Side-chain swaps in a minibinder against a yippee-like protein

A loop proline, whose rigid ring offers a small nonpolar surface, is the most distinctive residue of this site on Protein yippee-like from Fabaceae. The binder is a helical miniprotein of 79 residues. All structures and binding effects here are computed, so experiments might show something different.

Target sequence: MAELMASRAYCCFKCQNLVAFHDDIVSKDFQASNGRAFLFSHAMNIILGPKEDRQLITGLHTVADVYCSDCGEELGWKYIKAYEETQKYKEGKCVLEKFKIIKGNG

Starting binder: MSALRRELIAKVAALLARGEDLDKFDEKQVLEYMSQIRGVIREMKASGLDSERLQKILRLHLRAARKQLRKVRARAAAQ

Backbone model:
């Protein structure tokens, strides 16, 4: 059980709180300012910041920053709305920065 | 992690998830929301479970709520 969870889970790098599962990865090809990021269809044990409009390289989006619910560490952002049609597949999904998460031991 | 800490964190998460609809709140709903956020901050400090990062997040939501309150009040003042 622990080995299986470790191979399938991602945790907050700072406090090891479980925040996502490997099976929920939609894309590994995202880029944040500090490195690679993964797009997840679902994240758990998170707290959202308030909605903000941001002009990203891919166009205008409404996003909310994503924080670990246990320690408050900023982990990434959630797409609330994408204004470009080609980007709408991101809506409702969370980007977690790779250096902010680790494979968990559960 | 204690049951008390887990319960408080769950309360924070549920409260702030409600704030996803903040732009749809009327004045009464915004004031209640702000009161609830301030209450959770006091509870965190009183229980010794205070986190600067979690308080920062809660204060970001208070700022957003004050912005919505000004918007709603401006519409009401236009009579």
């Amino acid at each position: 059980m622990a080995e299986l969870m470790a191979s399938r889970a991602y945790c907050c790098f700072k406090c090891q709180n479980l925040v996502a599962f490997h099976d929920d990865i939609v894309s590994k090809d995202f880029q944040a300012s500090n490195g690679r990021a993964f797009l997840f269809s679902h994240a758990m044990n998170i707290i959202l910041g308030p909605k903000e409009d941001r002009q990203l390289i891919t166009g205008l989006h409404t996003v909310a920053d994503v924080y670990c619910s246990d320690c408050g560490e900023e982990l990434g952002w959630k797409y609330i709305k994408a204004y470009e049609e080609t980007q709408k597949y991101k809506e409702g999904k969370c980007v977690l920065e790779k250096f902010k998460i680790i494979k968990g031991n559960g | 992690m204690s049951a008390l800490r887990r319960e408080l964190i769950a309360k924070v998460a549920a409260l702030l998830a409600r704030g996803e609809d903040l732009d749809k709140f009327d004045e009464k709903q915004v004031l209640e929301y702000m009161s609830q956020i301030r209450g959770v901050i006091r509870e965190m400090k009183a229980s010794g479970l205070d986190s600067e990062r979690l308080q920062k997040i809660l204060r970001l939501h208070l700022r957003a709520a004050r912005k919505q309150l000004r918007k709603v009040r401006a519409r009401a003042a236009a009579q």

Each step swaps one binder residue in the reference, the best design up to that point.

1. Binder His61, in helix 3, hydrogen-bonds to the backbone of target Leu48 and rests against Gly49 and Pro50. What does H61L do? Result: Computed binding goes down sharply, and the starting design remains the reference. The variant cannot be placed reliably, perhaps partly because leucine's side chain cannot make that hydrogen bond.

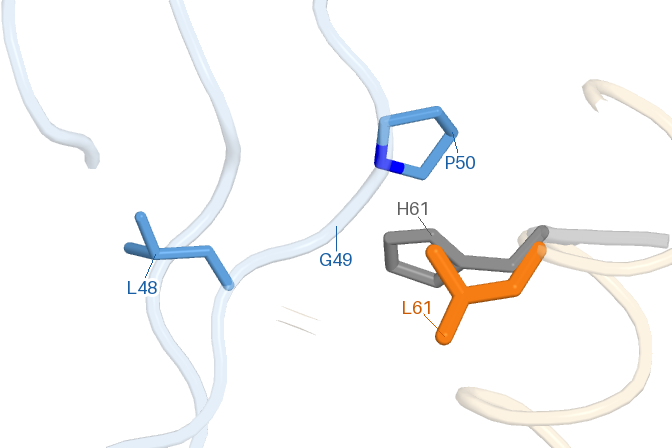
H61L is overlaid on the earlier pose, with the old side chain gray, the new one orange, and target Leu48, Gly49 and Pro50 blue. Dashes in these pictures mark polar contacts in a single prediction; only those that persist from model to model count as bonds in the text.

2. Next door, binder Leu60 leans on target Pro50. How does L60R fare? Result: The variant is a far poorer predicted binder and is set aside. Its position is uncertain, but a charged group probably suits the proline ring poorly.

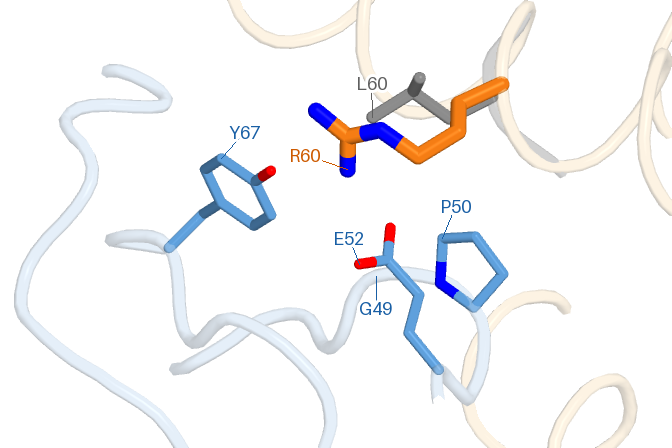
L60R is overlaid on the earlier pose near target Gly49, Pro50, Glu52 and Tyr67.

3. Binder Asp23, in helix 1, forms a salt bridge with target Lys51. What follows from D23P? Result: The swap is predicted to destabilize the complex greatly and is dropped. No dependable arrangement emerges. Proline removes the charge and can distort a helix, and either effect could be responsible.

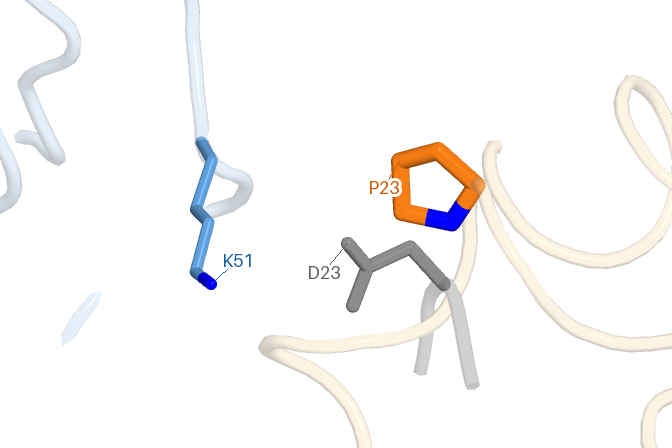
D23P is shown beside target Lys51.

4. Binder Glu20, also in helix 1, hydrogen-bonds through its backbone to target Lys51. What happens with E20Q? Result: Computed binding goes up, and this variant becomes the reference. Gln20 keeps that bond, lies against target Leu48 and adds a hydrogen bond to the Gly49 backbone. The likely advantage is that an amide can donate a hydrogen bond, which a carboxylate cannot.

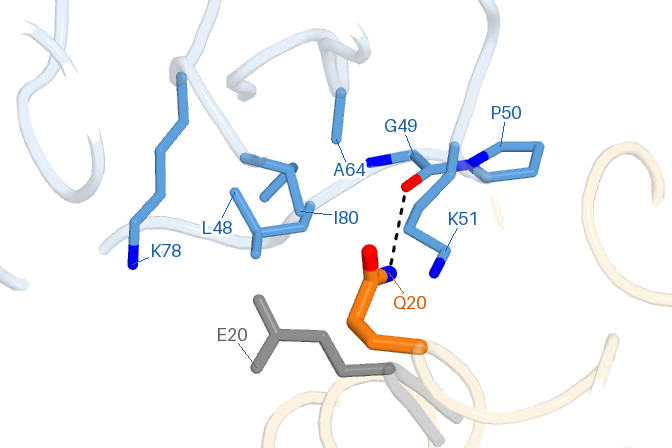
E20Q is shown among target residues including Leu48, Gly49, Pro50 and Lys51.

5. Binder Ala64, in helix 3, touches target Pro50. How does A64L compare? Result: It is a much poorer predicted binder, so alanine stays. The binding geometry is unresolved, but a spot that accommodates a methyl group may lack room for leucine.

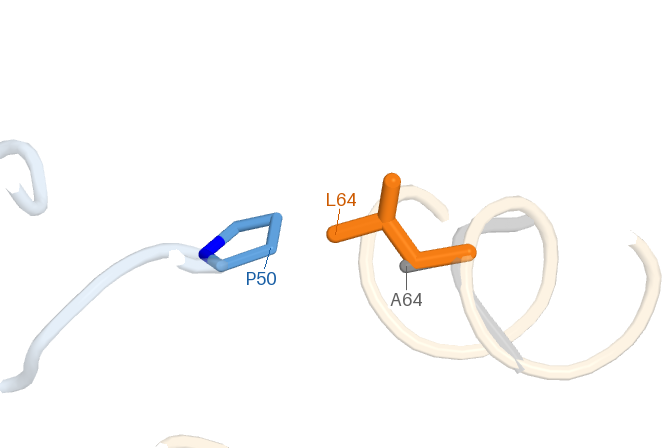
A64L is overlaid on the earlier pose beside target Pro50.

6. Binder His61 meets the target from Leu48 to Pro50. What is the effect of H61M? Result: Computed binding goes down steeply, and the reference holds. No trustworthy placement is found. Methionine is flexible, but it probably replaces neither the ring's fit nor its hydrogen bond.

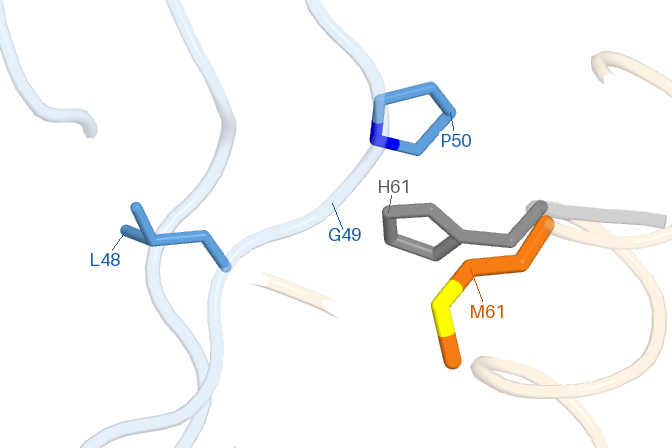
H61M is overlaid on the earlier pose beside target Leu48, Gly49 and Pro50.

7. Binder Arg53, in helix 3, touches target Cys71 and Gly72 and forms a salt bridge with Glu73, while lying near the like charge of Lys14. What does R53Q change? Result: Predicted binding is about the same, and arginine is retained. Gln53 still touches target Cys71 and Gly72. Losing both an attraction and a repulsion may roughly cancel out.

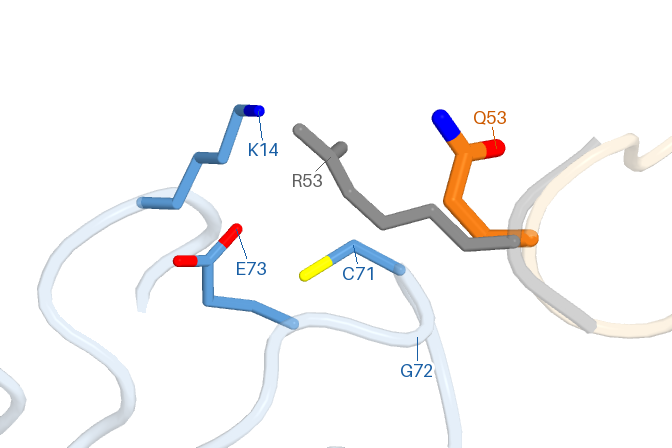
R53Q is shown with target Lys14, Cys71, Gly72 and Glu73.

8. Binder Leu16, in helix 1, only grazes target Ile47 and Leu48. How does L16M turn out? Result: Computed binding goes down, and the swap is not kept. Binder Met16 and Val12 both now contact target Ile47, gains that leave the decline unexplained.

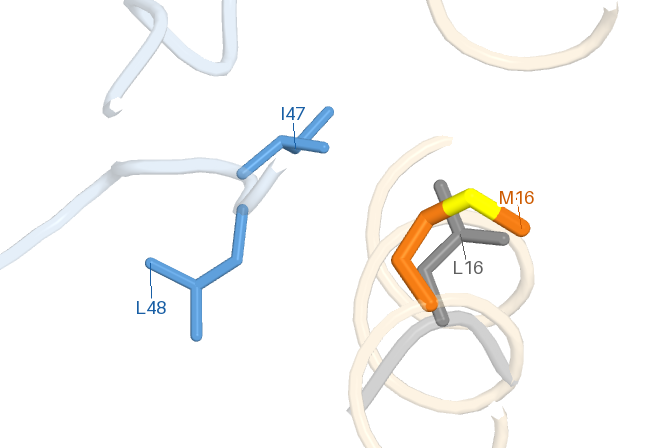
L16M is shown beside target Ile47 and Leu48.

9. Binder Ile9, in helix 1, rests on target Ser69. What comes of I9L? Result: Computed binding holds about level, leaving the reference unchanged. Leu9 meets target Asp70 instead, while binder Leu54 and Ile57 reach target Gly72. This looks like an even exchange of contacts along the loop.

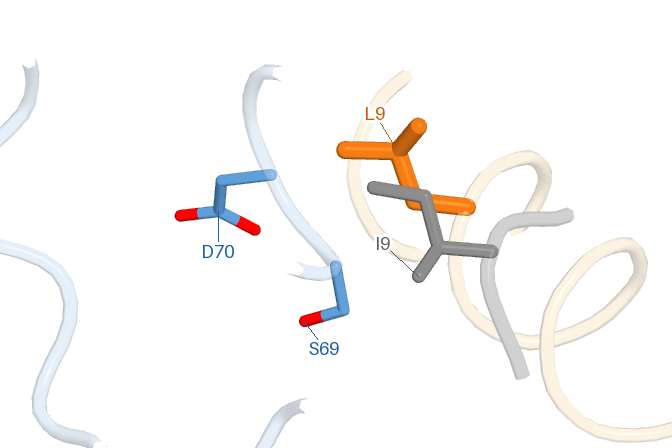
I9L is shown beside target Ser69 and Asp70.

10. Binder Leu60 sits against target Pro50. What does L60M do? Result: The variant is a comparable predicted binder, and leucine stays. Met60 keeps the proline contact, suggesting that another flexible nonpolar side chain can do the same job.

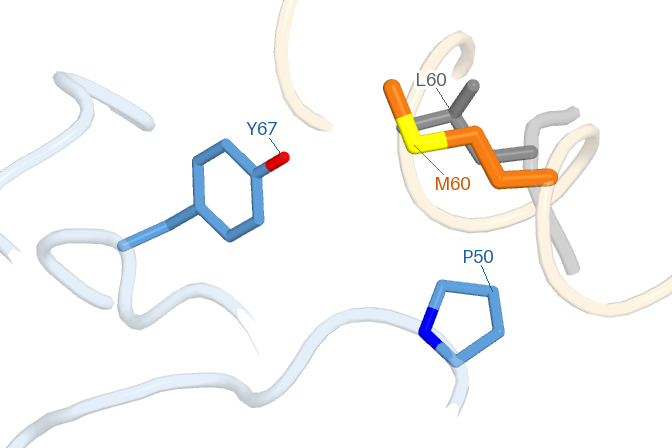
L60M is shown with target Pro50 and Tyr67.

11. Binder His61 still bonds to the target's Leu48 backbone and touches Gly49 and Pro50. How does H61L fare with binder Gln20 present? Result: Again it is predicted to destabilize the complex severely and is discarded. The binder has no reliable placement, so Gln20 apparently cannot make up for the missing histidine.

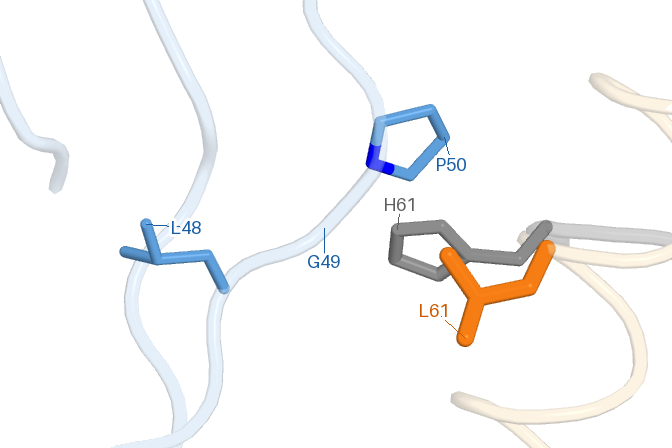
H61L is overlaid on the earlier pose near target Leu48, Gly49 and Pro50.

12. Binder Arg53 lies along target Cys71 and Gly72, pairing with Glu73 close to Lys14. What happens with R53V? Result: Computed binding goes far down, and the reference stands. The new contacts are uncertain. Glutamine gives up the same salt bridge at little cost, so valine's short, branched shape or weaker helix preference is a likelier cause.

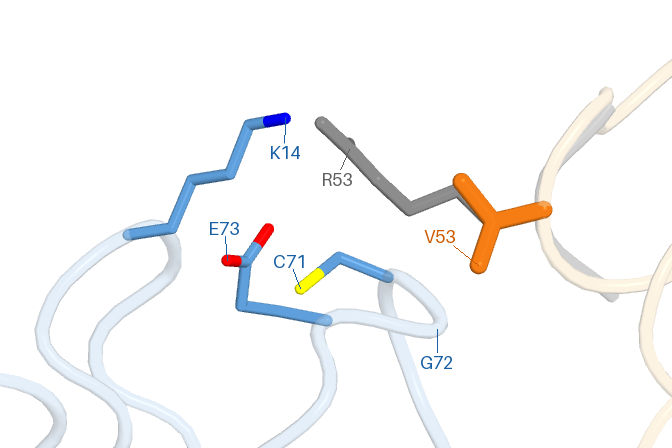
R53V is shown with target Lys14, Cys71, Gly72 and Glu73.

13. The ring of binder His61 lies on target Gly49 and Pro50 and bonds to the Leu48 backbone. What follows from H61Y? Result: This is a far poorer predicted binder, and histidine remains. Tyr61 keeps those contacts and adds a bond to the target's Gly49 backbone, while binder Ile57 reaches target Ile47. However, binder Arg5 loses its bond to the target's Asp70 backbone, and binder Ile9 leaves target Ser69. The larger ring may fit locally only by shifting the binder.

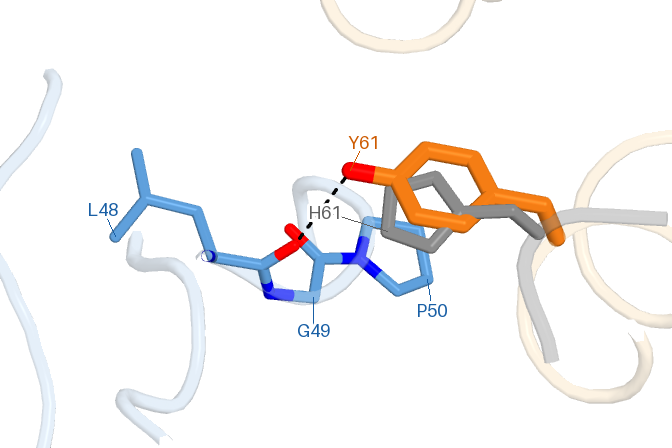
H61Y is shown beside target Leu48, Gly49 and Pro50.

14. Binder Leu60 makes a nonpolar contact with target Pro50. How does L60H compare? Result: Computed binding goes down heavily, so the swap is dropped. No clear binding mode emerges. Taken with arginine and methionine, histidine suggests that polarity is poorly tolerated here.

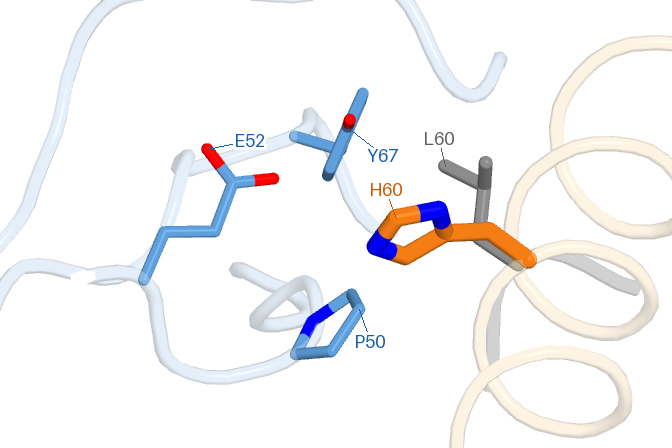
L60H is overlaid on the earlier pose near target Pro50, Glu52 and Tyr67.

15. Binder Leu54, in helix 3, lightly brushes target Ile47, Cys68, Ser69, Asp70 and Gly72. What is the effect of L54F? Result: The swap is predicted to stabilize the complex and joins E20Q in the reference. Phe54 settles against target Ile47 and the loop from Ser69 to Gly72. Filling this space seems to outweigh two losses, the contact of binder Ile9 with target Ser69 and the bond from binder Gln20 to target Gly49.

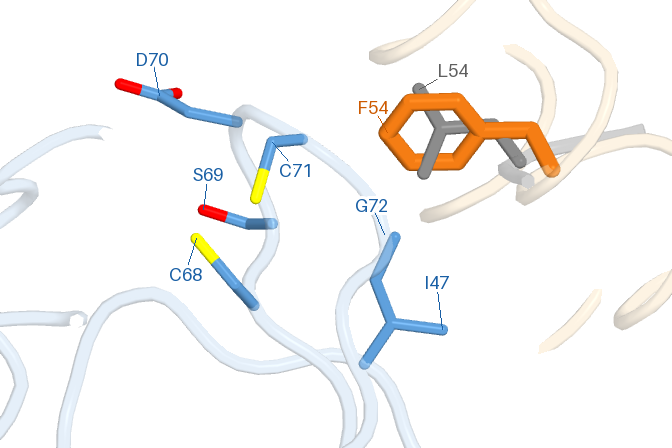
L54F is shown with target Ile47 and Cys68 through Gly72.

16. Binder Leu16 has only a glancing contact with target Ile47 and Leu48. What does L16A do? Result: The variant is a better predicted binder and becomes the reference. Ala16 itself hardly reaches the target, but binder Val12 now meets target Ile47, and binder Gln20 regains its bond to target Gly49. A smaller side chain may let helix 1 seat better. The Val12 contact alone is an unlikely explanation, since it also appears with L16M.

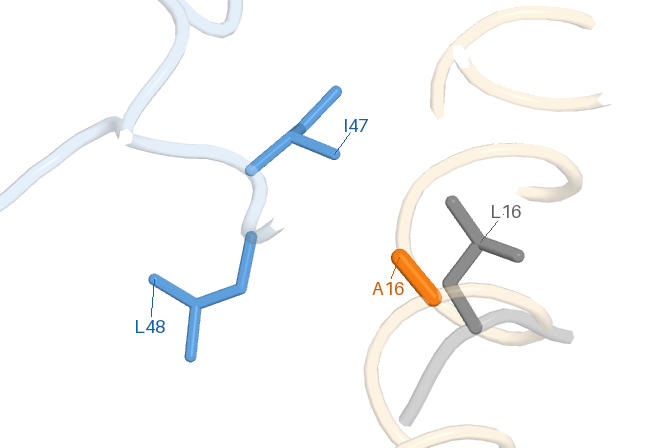
L16A is shown beside target Ile47 and Leu48.

17. Binder Ala16 sits just within reach of target Ile47 and Leu48. What comes of A16S? Result: Computed binding is essentially unchanged, and alanine is kept. Ser16 hydrogen-bonds to the target's Leu48 backbone, which may only repay the cost of taking its hydroxyl out of water.

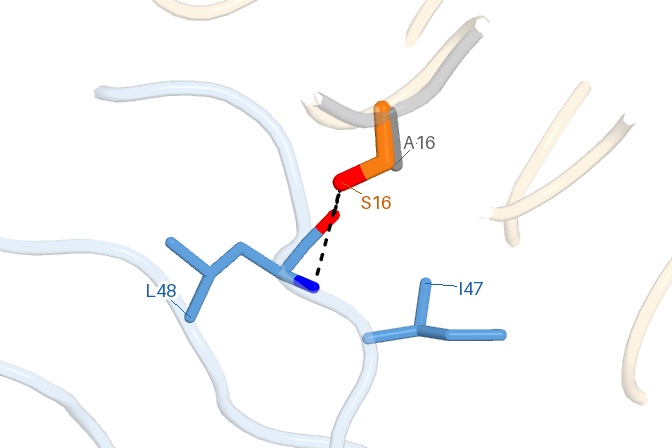
A16S is shown beside target Ile47 and Leu48.

The best design of the series combines E20Q, L54F and L16A, and is a far better predicted binder than the starting one.

Final binder: MSALRRELIAKVAALAARGQDLDKFDEKQVLEYMSQIRGVIREMKASGLDSERFQKILRLHLRAARKQLRKVRARAAAQ

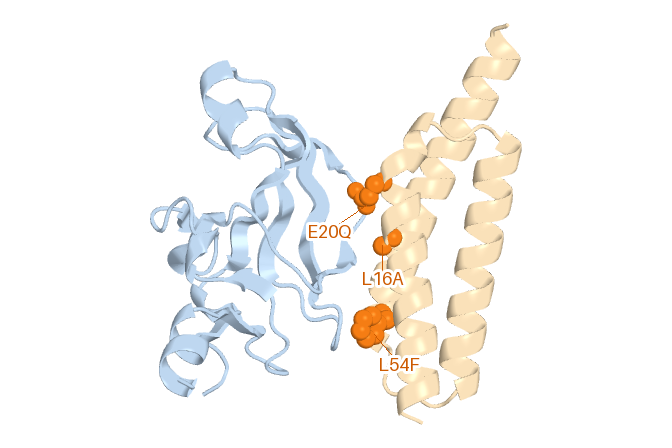
The whole final complex is shown with the target pale blue, the binder pale orange, and the side chains that differ from the start as orange spheres.

The predictions favor a binder that holds the target's Ile47 to Lys51 stretch with two helices. Around target Pro50, they favor histidine at binder position 61, nonpolar leucine or methionine at 60, and a small alanine at 64. On helix 1, they favor glutamine at 20 to bond with the target backbone, aspartate at 23 opposite target Lys51, and a small alanine or serine at 16.

Along the target's Ser69 to Glu73 loop, the favored binder has an aromatic Phe54 and a long polar arginine or glutamine at 53, while position 9 accepts isoleucine or leucine. The predictions argue against leucine, methionine or tyrosine at binder position 61, arginine or histidine at 60, added bulk at 64, long side chains at 16, proline at 23 and valine at 53.